# Tuning a minibinder against YukD

A phenylalanine ends the target chain, presenting an aromatic ring beside the terminal carboxylate. The target is YukD, a protein of the WXG100 secretion system (Wss) from Butyrivibrio, and the binder is a three-helix miniprotein of 63 residues. Every structure and binding outcome here is computed rather than measured.

Target sequence: MILVDLQVVSLDRHYQFSLDESKTVFELITEIKDILCQKEQCEMMGDDDDLMLCSVSQNRILEKGKTLSQQGVRSAERLLLF

Starting binder: SEAEEIKKRIESFRKRLKEYGLKSSSEKVRRFIKEIEEEGEGASPEELIIAFIQFLAELSEEQ

The predicted pose of the binder on its target:
């Protein structure tokens, strides 16, 4: 588990998430979307396939088929969900 | 086909950017989105996202 600062663009909000760095980005996007939609009681964004998880420090889009660990994401990083 | 999938993702991304610009109360956000719309025809989705990430990081520092 790593702690990240997640900026969710469609909500214009920042959240702190504890993410399992051994899960793929695709799995994490699905979990994040479910948690935020339940918490905000709103429909966020389009399909999970259209969402992208990005690393601000690495200045790139994270690959959905790889884990956070495989892509060098560490605790205390800023991520962006768009 | 791969070309159609890429075009579809670019269109989806541009639509989401435009919606974000319309919801934002920040003039800097709206101006940035307009600039992307004007010059973004040749840019890949990756290039647009990278520019957007940098813009958001700079905007957060100004708060």
């Amino acid at each position: 588990m790593i702690l990240v600062d997640l900026q969710v663009v469609s909500l214009d909000r920042h959240y702190q998430f504890s993410l399992d760095e051994s899960k793929t980005v695709f799995e994490l996007i699905t979990e994040i979307k479910d948690i935020l939609c339940q918490k905000e009681q709103c429909e966020m964004m389009g399909d999970d396939d259209d969402l992208m998880l990005c690393s601000v420090s690495q200045n790139r889009i994270l690959e959905k088929g790889k884990t956070l660990s495989q892509q060098g994401v560490r605790s205390a990083e800023r991520l962006l969900l768009f | 086909s791969e070309a159609e999938e890429i075009k579809k993702r670019i269109e989806s991304f541009r639509k989401r950017l435009k919606e974000y610009g319309l919801k934002s109360s920040s003039e800097k956000v709206r101006r940035f989105i307009k600039e992307i719309e004007e010059e973004g025809e040749g840019a890949s989705p990756e290039e647009l996202i990278i520019a957007f990430i940098q813009f958001l990081a700079e905007l957060s520092e100004e708060q």

At the outset, binder helices 1 and 3 face the target, with Phe13, Arg16, Leu17 and Phe52 gathered around that last target residue, Phe82. Each trial makes its swaps in the binder, starting from the running best.

## Trial 1: Phe52→Val and Ile53→Thr

Against the starting design, Phe52→Val with Ile53→Thr likely loses on binding. In helix 3, Phe52 rests on target Phe82, while Ile53 covers target Cys54 and Val56. The variant cannot be placed confidently on the target, so its contacts are unknown. Both swaps remove nonpolar surface, a plausible cause, and neither is kept.

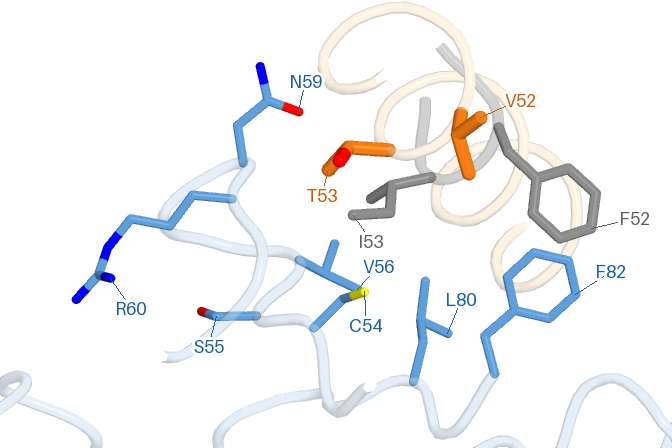
Phe52→Val and Ile53→Thr near target Cys54, Val56 and Phe82, with old side chains gray, new ones orange and target residues blue. These views use one predicted model apiece and draw its polar contacts as dashes; the text counts only contacts that most of the models share.

## Trial 2: Ser60→Met

The binder carrying Ser60→Met shows a large gain in predicted affinity. Serine, late in helix 3, only grazes the target, whereas methionine lies against target Gln7, Val9, Asp12 and Arg13. Its long, flexible side chain seems to fill space that serine leaves empty. The binder also repositions: Tyr20 gains a hydrogen bond to target Asp12, and Phe52 leaves target Phe82. This becomes the running best.

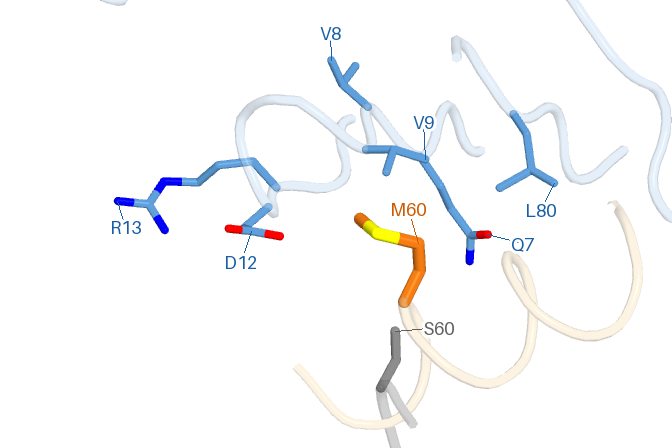
Ser60→Met among target Gln7, Val9, Asp12 and Arg13, with the old binder overlaid on the new pose.

## Trial 3: Ile50→Ala and Ile53→Leu

Incorporating Ile50→Ala and Ile53→Leu is expected to reduce affinity. Position 50 still meets target Asn59, and position 53 still meets target Cys54, Asn59 and Arg60. Unchanged partners leave the loss unexplained, though a smaller or differently branched side chain may fit them less closely. Both isoleucines stay.

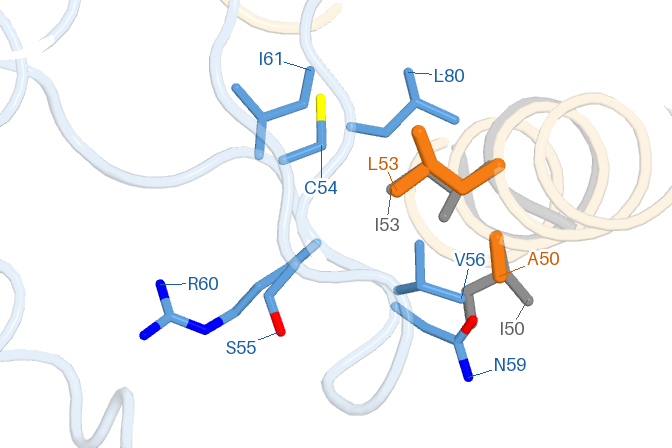
Ile50→Ala and Ile53→Leu beside target Cys54, Asn59 and Arg60.

## Trial 4: Ile53→Gln and Glu61→Asp

For Ile53→Gln with Glu61→Asp, the computed outcome is strongly negative for binding. No reliable placement emerges, and the pair is dropped. Glutamine puts a polar amide where isoleucine covers target Cys54, while aspartate shortens the side chain that forms a salt bridge with target Arg78. Either could contribute.

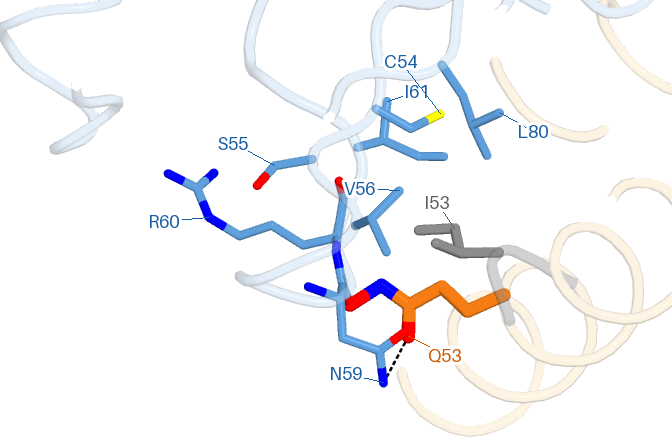
Ile53→Gln near target Cys54, Asn59 and Arg60.

## Trial 5: Ser12→Phe and Ala57→Asp

With Ser12→Phe and Ala57→Asp, predicted binding moves in neither direction. Phe12 settles against target Asp50 and Met52, which serine only brushes. Asp57 keeps alanine's contact with target Val56, adding a hydrogen bond to target Gln7 and a salt bridge with target Arg78. However, binder Arg16 loses its hydrogen bonds to the target backbone, so gains and losses may cancel. The running best stands.

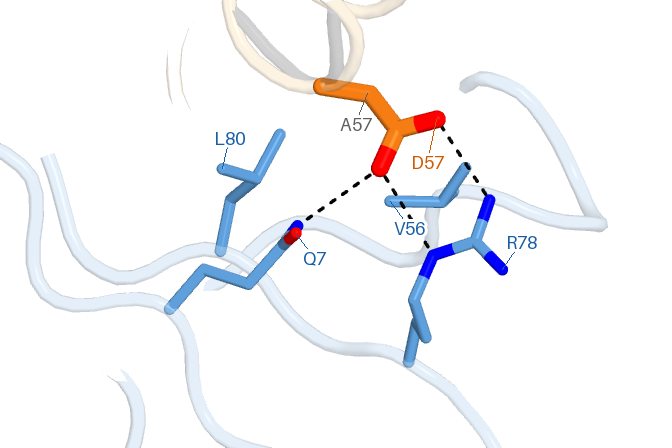
Ala57→Asp beside target Gln7, Val56 and Arg78.

## Trial 6: Phe13→Leu and Arg16→Met

Against the running best, Phe13→Leu with Arg16→Met likely loses on binding. In helix 1, Phe13 spans target Met52, Ile61 and Phe82, of which leucine retains only Phe82. Met16 finds nonpolar partners in target Val9, Met45 and Phe82, but cannot reproduce arginine's hydrogen bonds to the backbone of target Asp50 and Phe82. Either loss could matter, and the pair is set aside.

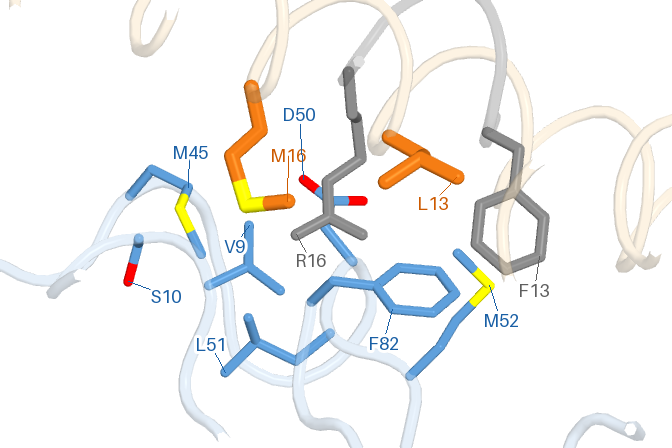
Phe13→Leu and Arg16→Met near target Val9, Met45, Met52 and Phe82.

## Trial 7: Leu17→Gln and Ile53→Val

The binder carrying Leu17→Gln and Ile53→Val shows a loss of modelled affinity. Leu17 leans on target Phe82, whereas the polar glutamine finds no lasting partner. Val53 keeps isoleucine's neighbors with less bulk. The binder also moves, pulling Phe13 away from target Met52 and Ile61. Poorer nonpolar coverage is a reasonable explanation, and neither swap is retained.

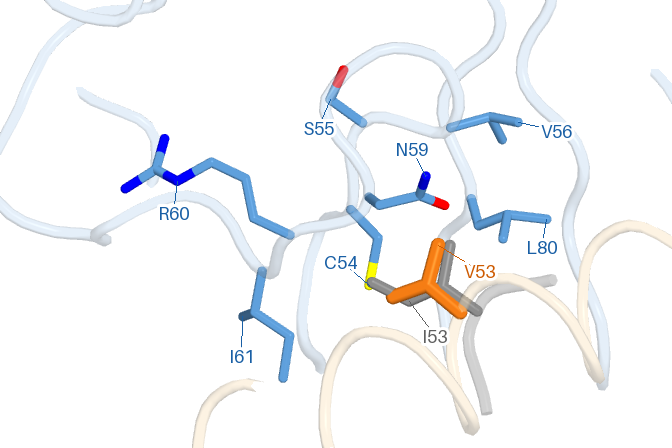
Ile53→Val beside target Cys54, Asn59 and Arg60.

## Trial 8: Phe13→Leu and Tyr20→Asn

Incorporating Phe13→Leu and Tyr20→Asn is predicted to boost affinity. The binder settles differently, with position 13 moving from target Met52, Ile61 and Phe82 to target Val9 and Ser10. Tyr20's contacts with target Val9 and Asp12 give way to hydrogen bonds from Asn20 to the backbone of target Ser10 and Met44, a role suited to a short amide.

Leu13 also appears in trial 6 with the opposite outcome, so its value may depend on its companions and the pose. Both swaps join the running best.

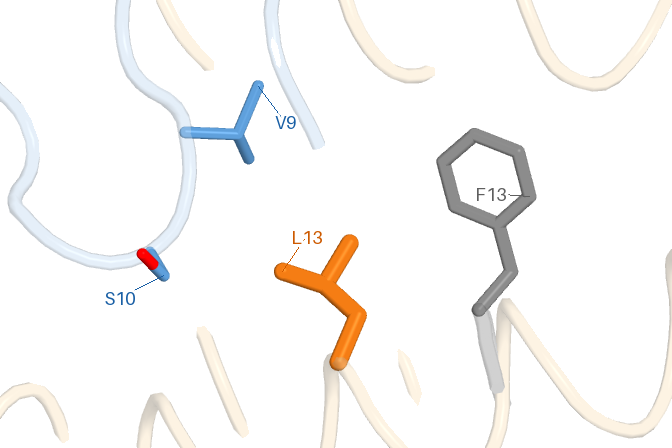
Phe13→Leu near target Val9 and Ser10, with the old binder overlaid on the new pose.

## Trial 9: Leu22→Asn and Ser25→Lys

For Leu22→Asn with Ser25→Lys, the computed outcome is positive for binding. Leu22, in the loop after helix 1, lies against target Leu11 and Asp12; asparagine instead hydrogen-bonds to Asp12. In helix 2, Ser25 has no stable partner, but lysine reaches the same aspartate to form a salt bridge. A donor and a positive charge plausibly suit this carboxylate better than leucine does. Both are carried forward, their separate contributions unknown.

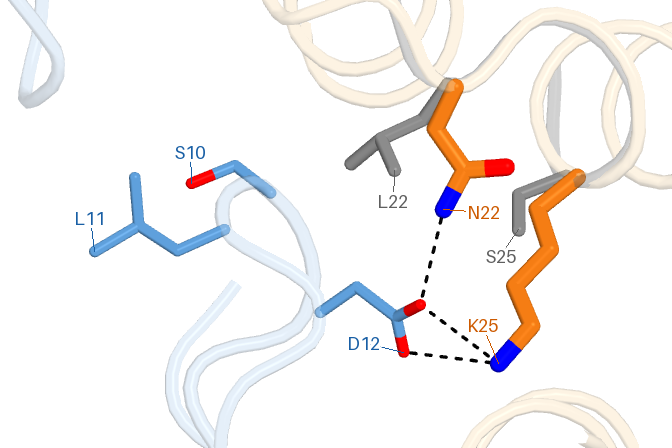
Leu22→Asn and Ser25→Lys beside target Leu11 and Asp12.

## Trial 10: Asn20→Ser and Phe52→Tyr

With Asn20→Ser and Phe52→Tyr, predicted binding stays about level. Serine gives up asparagine's hydrogen bond to the backbone of target Ser10 and its contact with target Met44. Neither ring at position 52 steadily engages the target. A new hydrogen bond from binder Arg16 to the backbone of target Met45 may compensate, and Asn20 appears replaceable here. The running best is unchanged.

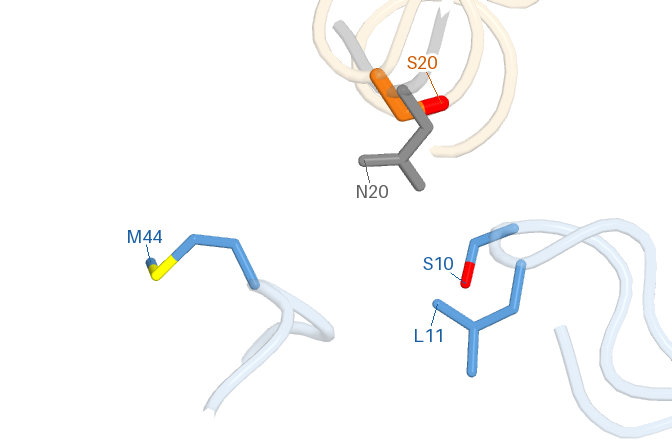
Asn20→Ser near target Ser10, Leu11 and Met44.

## Trial 11: Arg9→Ala and Ile10→Val

Against the running best, Arg9→Ala with Ile10→Val likely wins on binding. Arg9 has a salt bridge with target Asp48 and hydrogen bonds to the backbone of target Asp50 and Phe82. Alanine surrenders these and simply sits against target Met52 and Phe82.

Val10 now touches target Phe82, which Ile10 did not steadily do. Binder Leu13 also reaches that ring, and binder Glu2 meets target Ile61. Smaller side chains may let helix 1 lie closer, outweighing the lost polar bonds. The pair enters the running best.

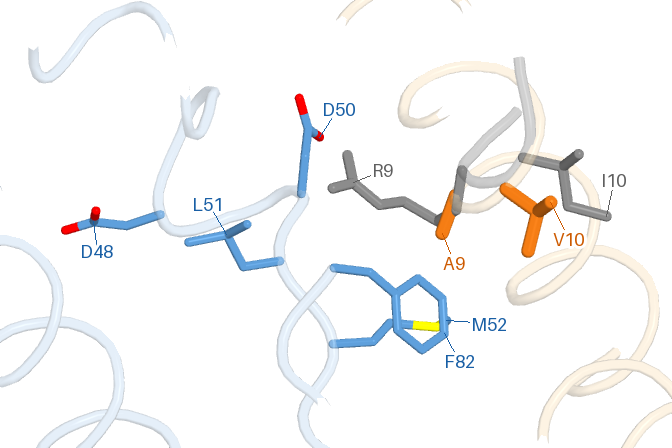
Arg9→Ala and Ile10→Val near target Asp48, Asp50, Met52 and Phe82.

## Trial 12: Glu19→His

The binder carrying Glu19→His shows essentially no change in predicted affinity. Near the end of helix 1, glutamate has no steady partner, while histidine lies against target Met44. Binder Asn20 loses its own contact with that methionine, so this may be merely an exchange. Glu19 stays.

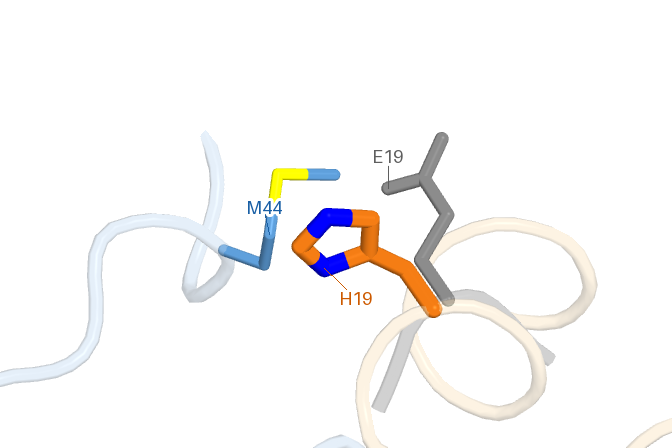
Glu19→His beside target Met44.

## Trial 13: Ala9→Val

Incorporating Ala9→Val is expected to reduce affinity sharply. Valine keeps target Phe82 but loses target Met52. Binder Ile6 and Val10 also come off Phe82, and binder Glu2 leaves target Ile61. The branched side chain seems to prop helix 1 away from the surface, so Ala9 stays.

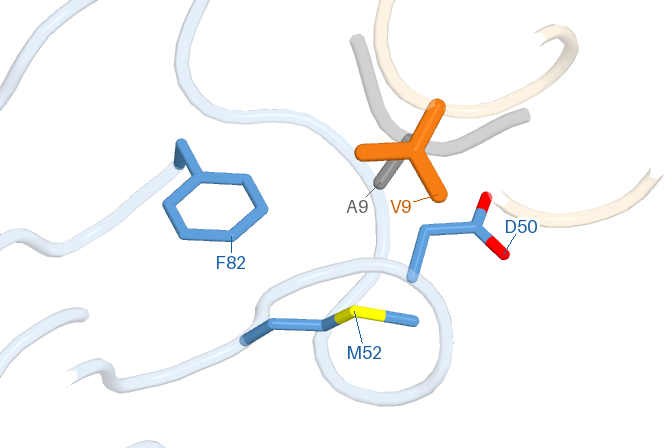
Ala9→Val near target Asp50, Met52 and Phe82.

## Trial 14: Glu5→Ala and Glu41→Asp

For Glu5→Ala with Glu41→Asp, the computed outcome is negative for binding. Position 5 only skims target Met52 before and after, and position 41, in a loop, has no steady target partner either way. Local contacts do not explain the result, although binder Ile6 separates from target Met52 and Phe82, suggesting an indirect effect on helix 1. Neither swap is kept.

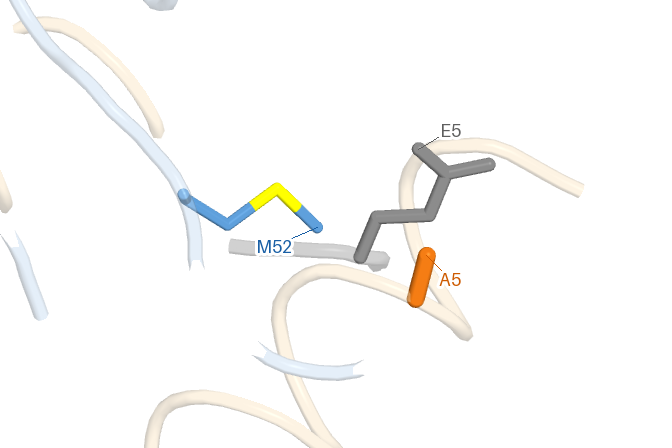
Glu5→Ala near target Met52.

## Trial 15: Leu17→Met and Glu61→Asp

With Leu17→Met and Glu61→Asp, predicted binding holds roughly steady. Position 17 trades target Ser10 for target Val9, and Asp61 preserves the salt bridge with target Arg78. Tolerance of the shorter acid here hints that Gln53 is the greater problem in trial 4, though the surrounding design differs. The running best stands.

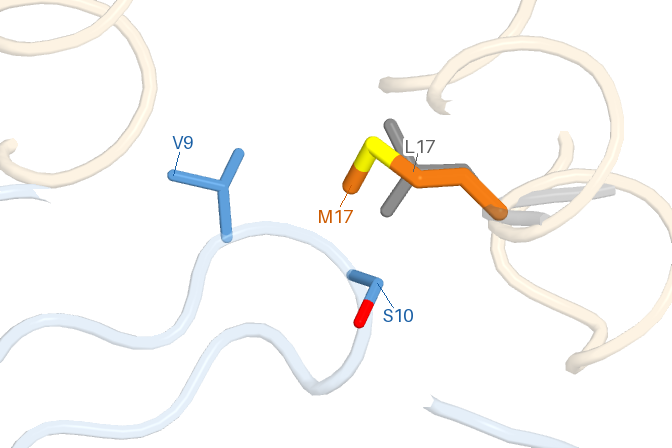
Leu17→Met beside target Val9 and Ser10.

## Trial 16: Ile53→Val and Glu61→Met

Against the running best, Ile53→Val with Glu61→Met likely loses on binding. Valine still meets target Cys54, Asn59 and Arg60, but uncharged Met61 only brushes target Arg78. The missing salt bridge is a plausible cause, as is the reduced bulk at position 53. Both swaps are discarded.

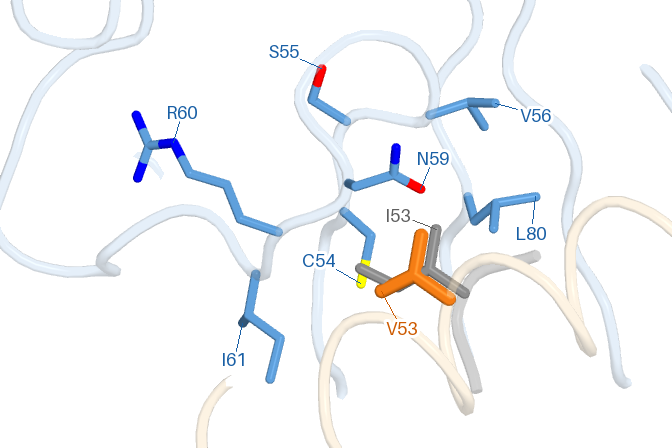
Ile53→Val against target Cys54, Asn59 and Arg60.

## Trial 17: Lys23→Leu

The binder carrying Lys23→Leu shows a large loss of predicted affinity. Lysine, at the start of helix 2, makes no lasting target contact, whereas leucine touches target Ser10. Binder Ser12 gains hydrogen bonds to the target backbone, but binder Glu2 and Ile6 leave target Ile61, and Ile6 also leaves target Met52. The new contact may favor a poorer seating of helix 1. Lys23 stays.

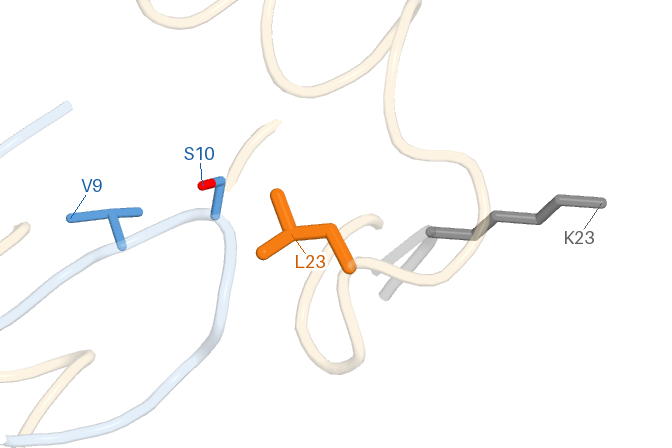
Lys23→Leu near target Val9 and Ser10, with the old binder overlaid on the new pose.

## Trial 18: Ala9→Leu

Incorporating Ala9→Leu is predicted to reduce affinity greatly. Leucine adds target Asp50 to alanine's partners, yet binder Ile6 loses target Met52 and Phe82, and binder Glu2 loses target Ile61. As with valine, bulk appears to displace the start of helix 1, without the polar bonds that may have partly compensated for arginine's size. The swap is dropped.

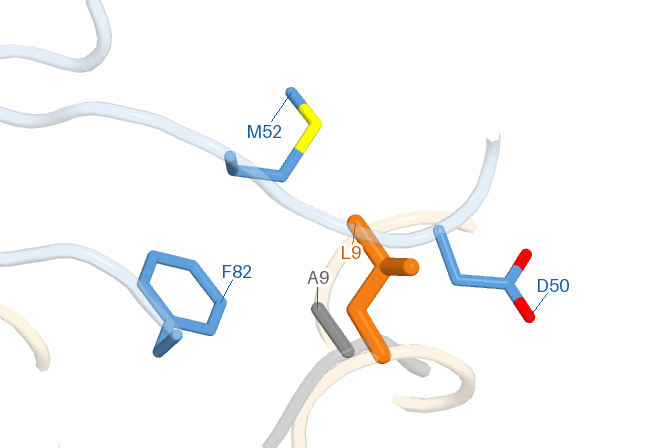
Ala9→Leu near target Asp50, Met52 and Phe82.

## What this target wants from a binder

The best design overall comes from trial 11, with predicted binding far better than the start and a confidently modelled interface. It carries Arg9→Ala, Ile10→Val, Phe13→Leu, Tyr20→Asn, Leu22→Asn, Ser25→Lys and Ser60→Met.

Final binder: SEAEEIKKAVESLRKRLKENGNKSKSEKVRRFIKEIEEEGEGASPEELIIAFIQFLAELMEEQ

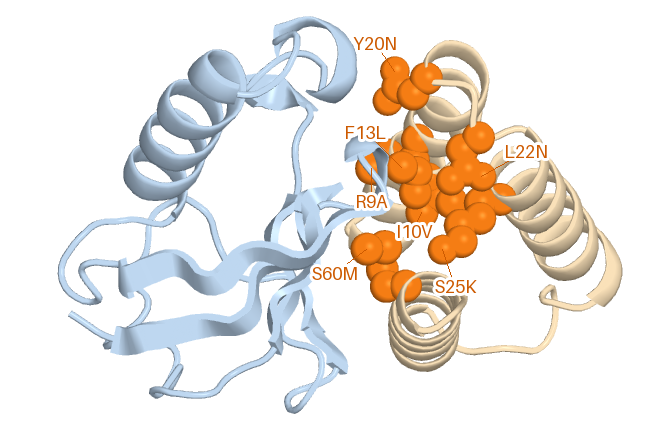
The final complex, with the target pale blue, the binder pale orange and side chains that differ from the start as orange spheres.

The predictions favor a close nonpolar fit over target Met52, Ile61 and Phe82, supplied by binder Ile6, Ala9, Val10, Leu13 and Leu56. Position 9 does best small. On helix 3, they favor a long, flexible methionine at 60, the only swap shown to help on its own, and isoleucine at 53 against target Cys54. Every variant replacing Ile53 fares worse, though always alongside another swap.

Around this center, the predictions favor matched polar groups: Asn22 and Lys25 for target Asp12, an acid at 61 for target Arg78, and a small polar residue at 20 near target Ser10. They disfavor valine or leucine at 9 and leucine at 23, swaps that all loosen the start of helix 1. An added contact is worth little if it unseats the residues around it.